# Reading a minibinder interface on a phage tail fibre domain

The starting design is a 67-residue minibinder that lays its first strand along a target strand and rests its second helix beside the target's sheet. The target is a phage tail fibre protein N-terminal domain-containing protein from Nitrospinaceae.

Target sequence: MIVDSGLQHMADQMAEQNQAAMSHMAVGTGTNVPANTDTTLQTELSRVALTSVTRSDKKVTYVATFGPGVGTGALTEAGVFNAASAGDMLTRIGFAVKNKGANDTMTVTIEHTYQRVS

Starting design: ESELQAALRANVEVETTVRLRITQDDDDDDDDDDDGGDELTQTTRGPVPDLNNPLALKAAAEALADS

Structure prediction before any mutation:
């Protein structure tokens, strides 16, 4: 049996020490299926600073707003990054195409809910 | 470390939900709701993401302790 309290403490120490929070969200037009080995979007279109990053217990929520003229296109993927360019990608998620027009404002929310298997 | 990562990957999964909400440029004609534009929501489940990231590691560790 895994000693849960010891593992949780180690993770807390590493997270606080590194301060390597996610800071940006990107959207793109790539259509290939996301894989856990991906380090970038397939076709990144635009990347903006996150409006907020919040954690409540086992849930982490990343919010970004793509204003007029930002991220205009046929969007099919989004990702969360720790830098304004390049950086490390936390996650990539694909979705059915969502067209963003140049005069539209788009809010993208990516929520990770961590849960124990079984 | 890799022992910690292995434990988390074996015992924790992540549900990822993306929501996209778009306010259309002609939404001023129709003010029937605050969601005033198209909204897409999609949810997937998968393994924990890159656990070298401190924030993801902390969230995954808390999920592990929640049993």
């Amino acid at each position: 049996m895994i000693v849960d309290s010891g593992l949780q403490h180690m993770a807390d120490q590493m997270a606080e020490q590194n301060q390597a929070a996610m800071s940006h969200m990107a959207v793109g037009t790539g259509t290939n299926v996301p894989a856990n080995t991906d380090t970038t979007l397939q076709t990144e279109l635009s990347r903006v600073a996150l409006t907020s990053v919040t954690r409540s217990d086992k849930k982490v929520t990343y919010v970004a707003t793509f204003g007029p003229g930002v991220g205009t296109g046929a969007l099919t993927e989004a990702g969360v990054f720790n830098a304004a360019s390049a950086g490390d990608m936390l996650t990539r998620i694909g979705f059915a195409v969502k067209n963003k027009g140049a005069n539209d404002t788009m809010t993208v929310t990516i929520e990770h809910t961590y849960q124990r298997v079984s | 470390e890799s022992e910690l990562q292995a434990a988390l990957r074996a015992n924790v999964e992540v549900e990822t939900t993306v929501r996209l909400r778009i306010t259309q440029d002609d939404d001023d004609d129709d003010d029937d709701d605050d969601d005033g534009g198209d909204e897409l929501t999609q949810t997937t489940r998968g393994p924990v993401p890159d656990l070298n990231n401190p924030l993801a590691l902390k969230a995954a560790a808390e999920a592990l302790a929640d049993s």

Binder residues 11 to 23 make alternating backbone hydrogen bonds with target Val117 through Thr105, while the helix covers target Tyr114. All structures here are predicted, and every outcome is computed from them rather than measured. Each trial makes substitutions in the binder's best version so far, the parent sequence.

## Trial 1: A61L + A65S

Both alanines lie in the second helix, Ala61 grazing target Leu7, Gln8 and Ala11, and Ala65 grazing target Asp4 and Gln8. The predicted result is level, so the parent stays. Leu61 packs on target Ala11, but binder Leu4 and Leu64 leave target Leu7, possibly cancelling any benefit.

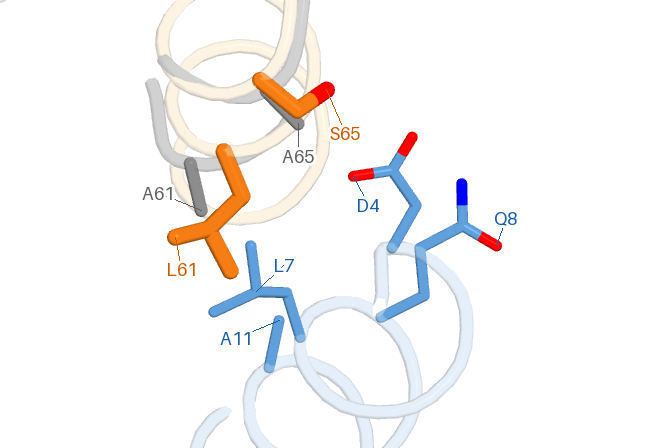
A61L + A65S near target Asp4, Leu7, Gln8 and Ala11, with old side chains gray, new ones orange and target residues blue. Dashes in these pictures mark polar contacts in a single prediction; some don't hold up in repeat predictions, and the text doesn't count them.

## Trial 2: V18I + T23V + Q24P + D38T

Strand residue Val18 packs on target Ile93, Phe95 and Ile110, and Thr23 pairs with target Thr105. In the loop, Gln24 brushes target Asp104 and Asp38 forms a salt bridge with target Lys98.

Little changes in silico, and the parent is kept. Ile18 additionally reaches target Val108, while the salt bridge disappears. Val23 preserves the pairing, which uses only backbone atoms.

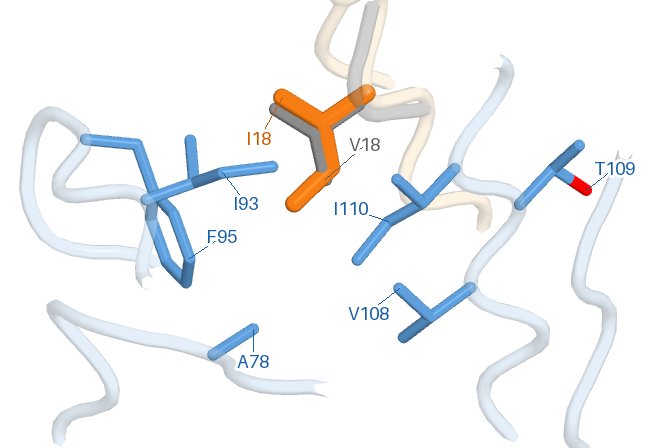
V18I beside target Ile93, Phe95, Val108 and Ile110.

## Trial 3: A56E + K58R

In the second helix, Ala56 just reaches target Leu90 and Tyr114. Lys58 packs on target Asp12, Ala15 and the like-charged Arg55.

The pair gives a predicted gain and becomes the parent. Glu56 packs on target Val60 and Leu90 and hydrogen-bonds to target Tyr62, His112 and Tyr114, while Arg58 forms a salt bridge with target Asp12. Glutamate probably fills an underused space and satisfies the polar groups lining it, though either substitution could contribute.

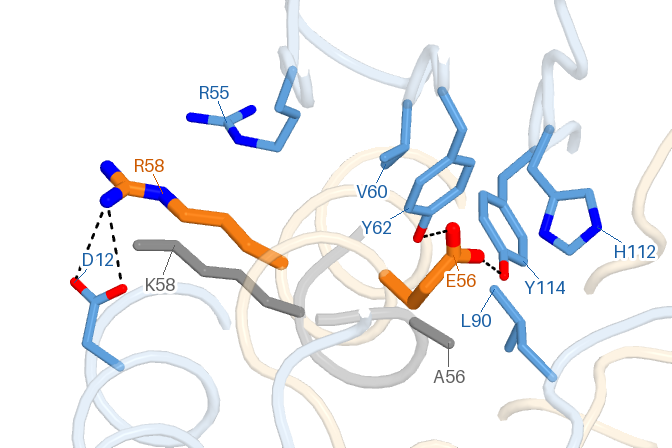
A56E + K58R among target Asp12, Arg55, Tyr62, His112 and Tyr114.

## Trial 4: E13D + T16V + L55K

On the strand, Glu13 pairs with target Gln115, and Thr16 packs on target Ile93 and hydrogen-bonds to target His112. Helical Leu55 touches target Val53, Arg55 and Val60.

A large predicted loss follows, with no reliable binding pose. Valine lacks threonine's hydroxyl, and lysine would bring positive charge near target Arg55, but the cause is unresolved.

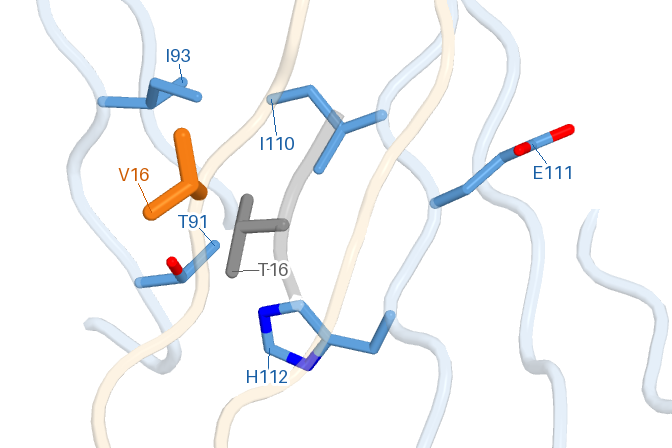
T16V overlaid on the parent's pose, near target Ile93 and His112.

## Trial 5: E1S + V14L + L55A + A65L

Terminal Glu1 rests on target Met14, and strand residue Val14 on target His112 and Tyr114. In the helix, Leu55 contacts target Val53, Arg55 and Val60, and Ala65 target Asp4.

This variant outperforms the parent in silico and replaces it. Leu14 keeps valine's partners, Ala55 retains only target Val60, and Leu65 adds target Leu7. Fuller hydrophobic packing at 14 and 65 may explain the gain.

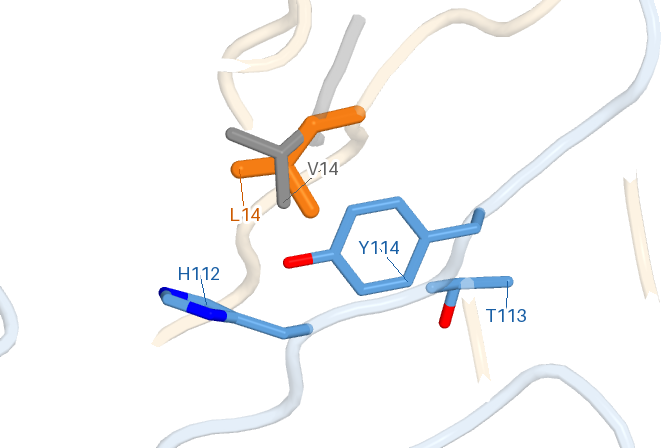
V14L next to target His112, Thr113 and Tyr114.

## Trial 6: V18I + A59F

Val18 sits on the hydrophobic patch around target Phe95, and helical Ala59 lies against target Arg55, Lys58 and Tyr114.

The design underperforms heavily in silico. Phe59 reaches target Val60, which binder Ala55 no longer touches. Since V18I was tolerated in trial 2, the likelier culprit is a bulky ring crowding the helix against the sheet.

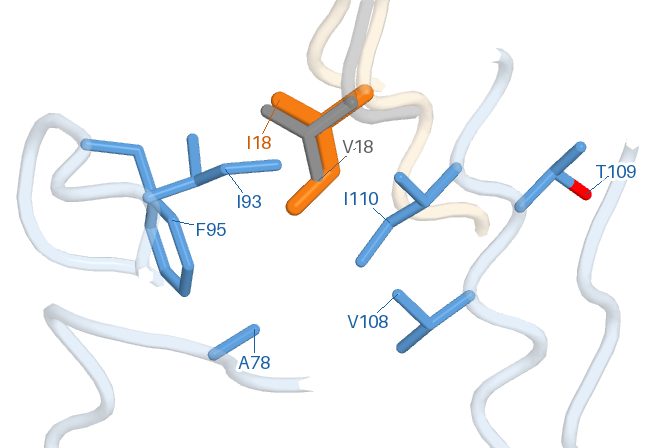
V18I facing target Ile93, Phe95, Val108 and Ile110.

## Trial 7: R19L + L40V + Q42R + E56V

Arg19 pairs with target Thr109. On the second strand, Leu40 and Gln42 pack on target Phe95, with Gln42 also bonding to the backbone of target Gly94. Glu56 holds its polar network.

The predicted loss is large, and the complex cannot be placed with confidence. Valine cannot make Glu56's side-chain hydrogen bonds, a plausible cause among several.

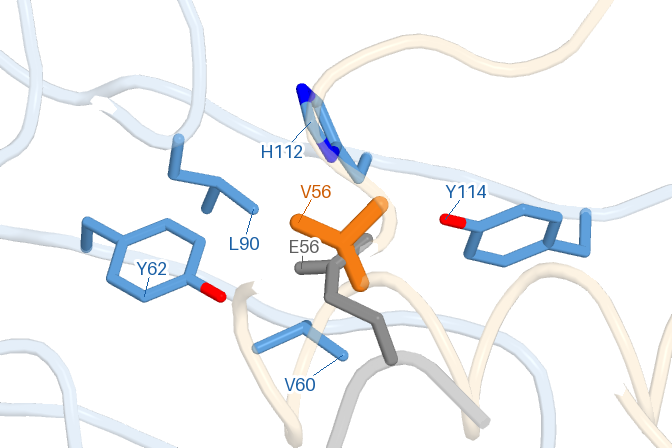
E56V overlaid on the parent's pose, near target Tyr62, His112 and Tyr114.

## Trial 8: V12G + D26N + N53D

Strand residue Val12 packs on target Tyr114. Among loop residues, Asp26 has no steady partner and Asn53 skims target Gln19 to Met22, Tyr62 and Leu90.

The variant falls far below the parent in silico, without a dependable pose. Glycine removes packing and tends to loosen strands, while aspartate adds charge near hydrophobic residues. Either could matter.

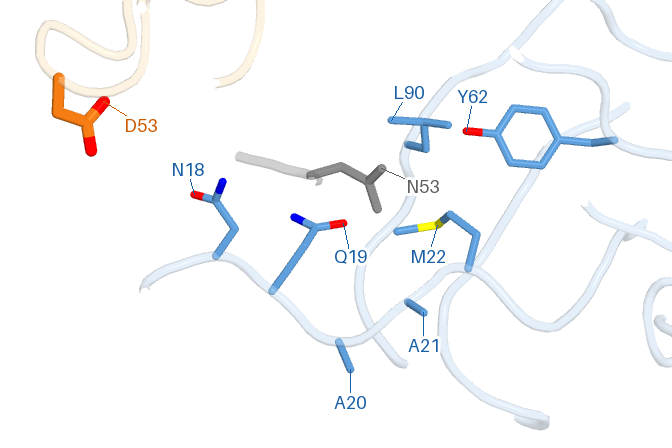
N53D overlaid on the parent's pose, near target Gln19, Met22, Tyr62 and Leu90.

## Trial 9: Q42K + N53D

Gln42 contacts target Gly94 and Phe95, and Asn53 lightly touches the loop around target Met22.

Again the predicted loss is large and the pose uncertain. N53D is shared with trial 8, which casts suspicion on a negative charge there, although this pair cannot clear Q42K.

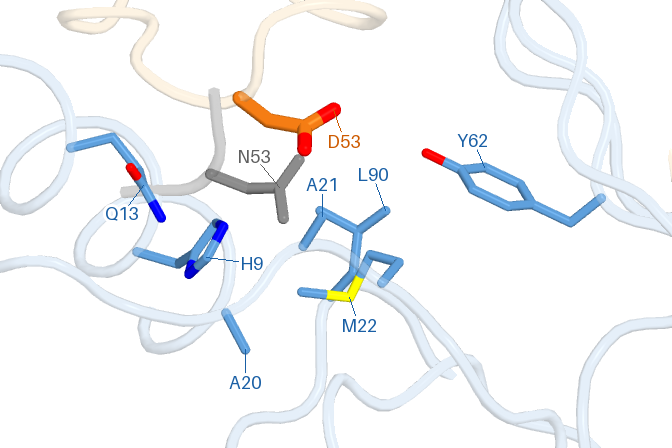
N53D near target Ala21, Met22, Tyr62 and Leu90.

## Trial 10: V12H + V18R + D25N + D26Q

Val12 covers target Tyr114, and Val18 target Ile93, Phe95 and Ile110. Asp25 grazes target Thr105, while Asp26 has no lasting contact.

No convincing complex emerges, a large predicted loss. Arginine at 18 would push charge into a hydrophobic patch, which is probably costly, and histidine at 12 may add to the damage.

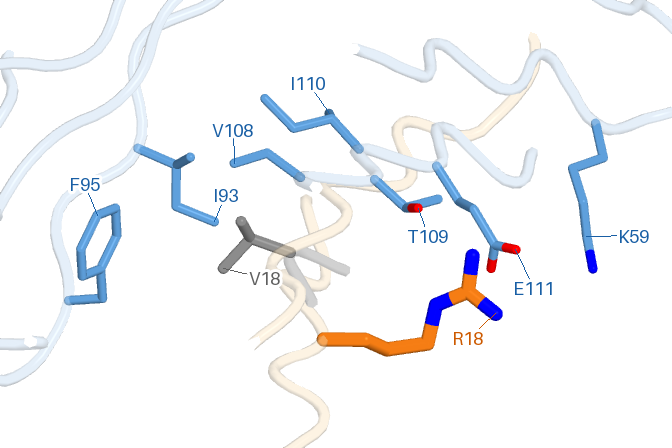
V18R overlaid on the parent's pose, near target Ile93, Phe95 and Ile110.

## Trial 11: T23V + D25P + Q42K

Thr23 pairs with target Thr105, which Asp25 only brushes. Gln42 touches target Gly94 and Phe95.

Together these yield a predicted gain and form the new parent. Val23 keeps the pairing, and Pro25 packs on target Asn103. Lys42 retains the Gly94 bond and adds target Ile93, probably through its long aliphatic stem. Credit cannot be divided, but tolerance of Q42K points further toward N53D in trial 9.

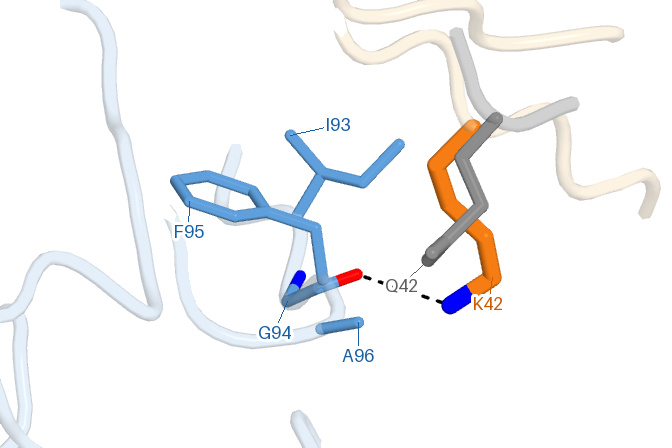
Q42K beside target Ile93, Gly94 and Phe95.

## Trial 12: V12W + E13R + L14M + V23A

All lie on the first strand. Val12 and Leu14 pack on target Tyr114, while Glu13 and Val23 pair with target Gln115 and Thr105.

The variant underperforms severely in silico and has no trustworthy pose. Changing consecutive residues may disturb the strand's fit, and tryptophan may be too large at 12.

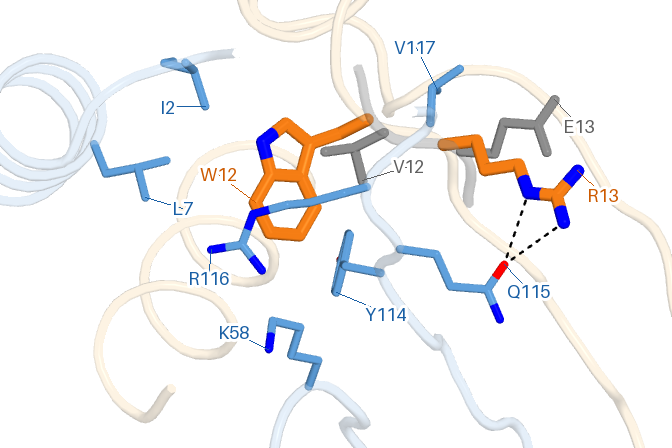
V12W + E13R near target Tyr114, Gln115, Arg116 and Val117.

## Trial 13: A7L + V12A

Ala7, in the first helix, has no steady target partner, whereas Val12 packs on target Tyr114.

The outcome is a predicted loss. Binder Leu7 also stays clear of the target, and Ala12 gives up Tyr114, merely skimming target Gln115 to Val117. The shortened side chain is the likelier cause.

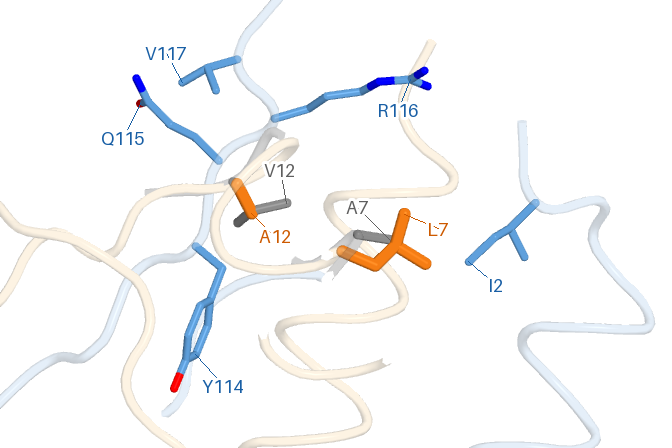
A7L + V12A, with target Tyr114 through Val117.

## Trial 14: E15N + P25V

Glu15 pairs with target Thr113, and Pro25 rests on target Asn103.

A large predicted loss results, with the pose unresolved. The contacts offer little explanation, though asparagine generally suits strands poorly and valine lacks proline's backbone constraint.

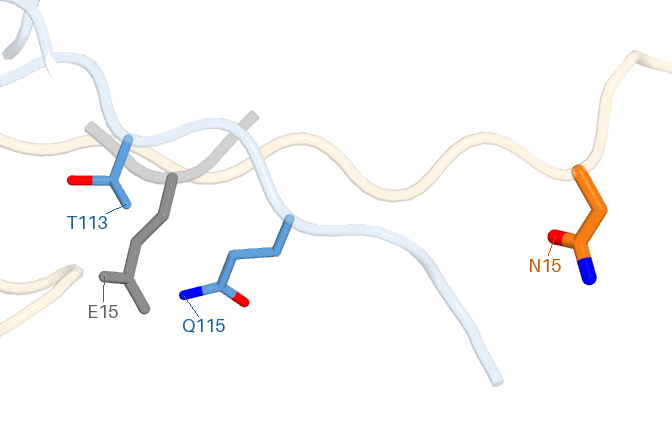
E15N overlaid on the parent's pose, near target Thr113 and Gln115.

## Trial 15: E15K + K42R + E62T + L65F

Glu15 pairs with target Thr113, and Lys42 contacts target Ile93, Gly94 and Phe95. In the helix, Glu62 lies against the like-charged target Asp57, and Leu65 against target Leu7.

In silico, this set underperforms by a wide margin. Lys15 keeps the pairing, but Arg42 loses target Ile93, Phe65 loses target Leu7, and Thr62 barely reaches the target. The scattered packing losses may outweigh any relief of charge repulsion.

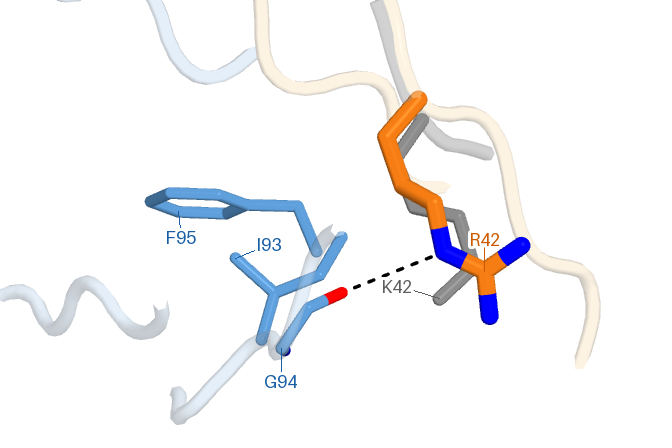
K42R alongside target Ile93, Gly94 and Phe95.

## Trial 16: I22T + G37V + N52K

Strand residue Ile22 packs on target Lys98, Lys100, Asp104 and Met106. In the loops, Gly37 has no steady partner and Asn52 hydrogen-bonds to target Gln19.

The prediction is essentially unchanged, so the parent stands. Thr22 keeps most of the packing and hydrogen-bonds to target Lys98, perhaps offsetting the Gln19 bonds that Lys52 loses.

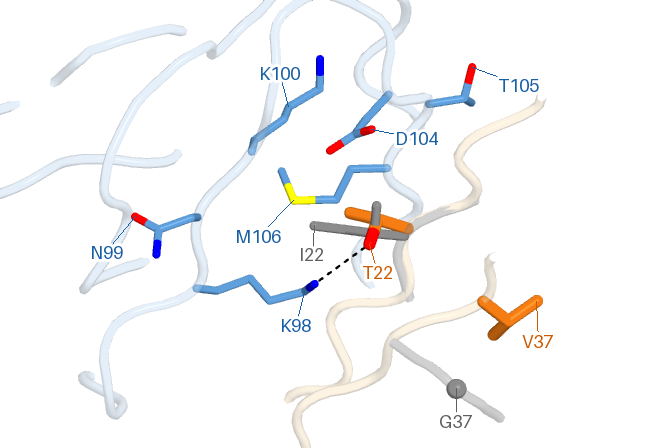
I22T among target Lys98, Lys100, Asp104 and Met106.

## Trial 17: V12A + I22T + D66N

Val12 touches target Tyr114, Ile22 sits between target Lys98 and Met106, and Asp66, near the C-terminus, forms a salt bridge with target Lys58.

Here the predicted loss is large. Ala12 leaves Tyr114, Thr22 retains only target Asp104, and neutral Asn66 loses the salt bridge. The deficit exceeds that of trial 13, suggesting that these weakenings accumulate.

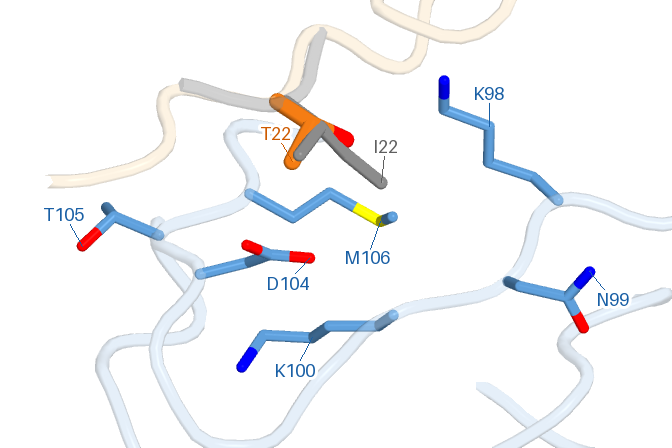
I22T near target Lys98, Asp104 and Met106.

## Trial 18: I22L + L40F + L51M + N52D

Ile22 and Leu40 both pack on target Lys98, with Leu40 also covering target Phe95 and Ala96. Loop residues Leu51 and Asn52 contact target Tyr114 and Gln19, respectively.

The variant underperforms in silico. Leu22 loses target Lys98 and Lys100, Phe40 loses target Ala96, Met51 shifts to target Leu90, and Asp52 disengages. Staying hydrophobic apparently does not guarantee the same fit.

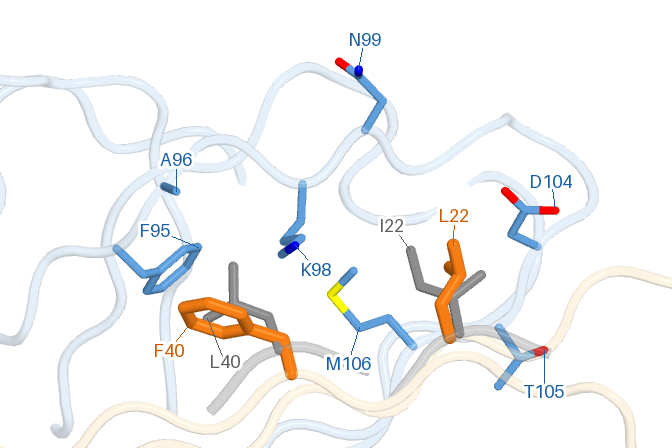
I22L + L40F near target Phe95, Ala96, Lys98 and Met106.

## The final design and what the target wants

The best design comes from trial 11. It carries E1S + V14L + T23V + D25P + Q42K + L55A + A56E + K58R + A65L and far outperforms the start in silico, with a confidently predicted interface.

Final design: SSELQAALRANVELETTVRLRIVQPDDDDDDDDDDGGDELTKTTRGPVPDLNNPAELRAAAEALLDS

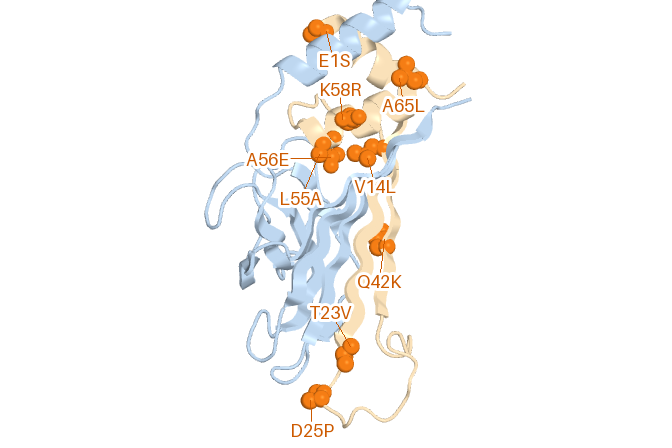
The final complex, with the target pale blue, the binder pale orange and side chains that differ from the start as orange spheres.

The predictions favor a binder strand paired along target Thr105 to Val117, carrying medium-sized aliphatic side chains. Binder Val12 and Leu14 meet target Tyr114, while Val18 and Leu20 cover the patch around target Phe95. Leu40 and Lys42 extend that coverage from the second strand. Position 22 can accept threonine in some settings.

In the binder's helix, they favor glutamate at 56 to bond with target Tyr62, His112 and Tyr114, a small residue at 59, and leucine at 65 against target Leu7. Asp66 supplies a charge partner for target Lys58.

Every variant that replaces Val12 or Glu15 shows a predicted loss, as does every one with Asp53 or Arg42. Charge at 18 and bulk at 59 also look best avoided. Because substitutions always came in groups, these preferences remain inferences.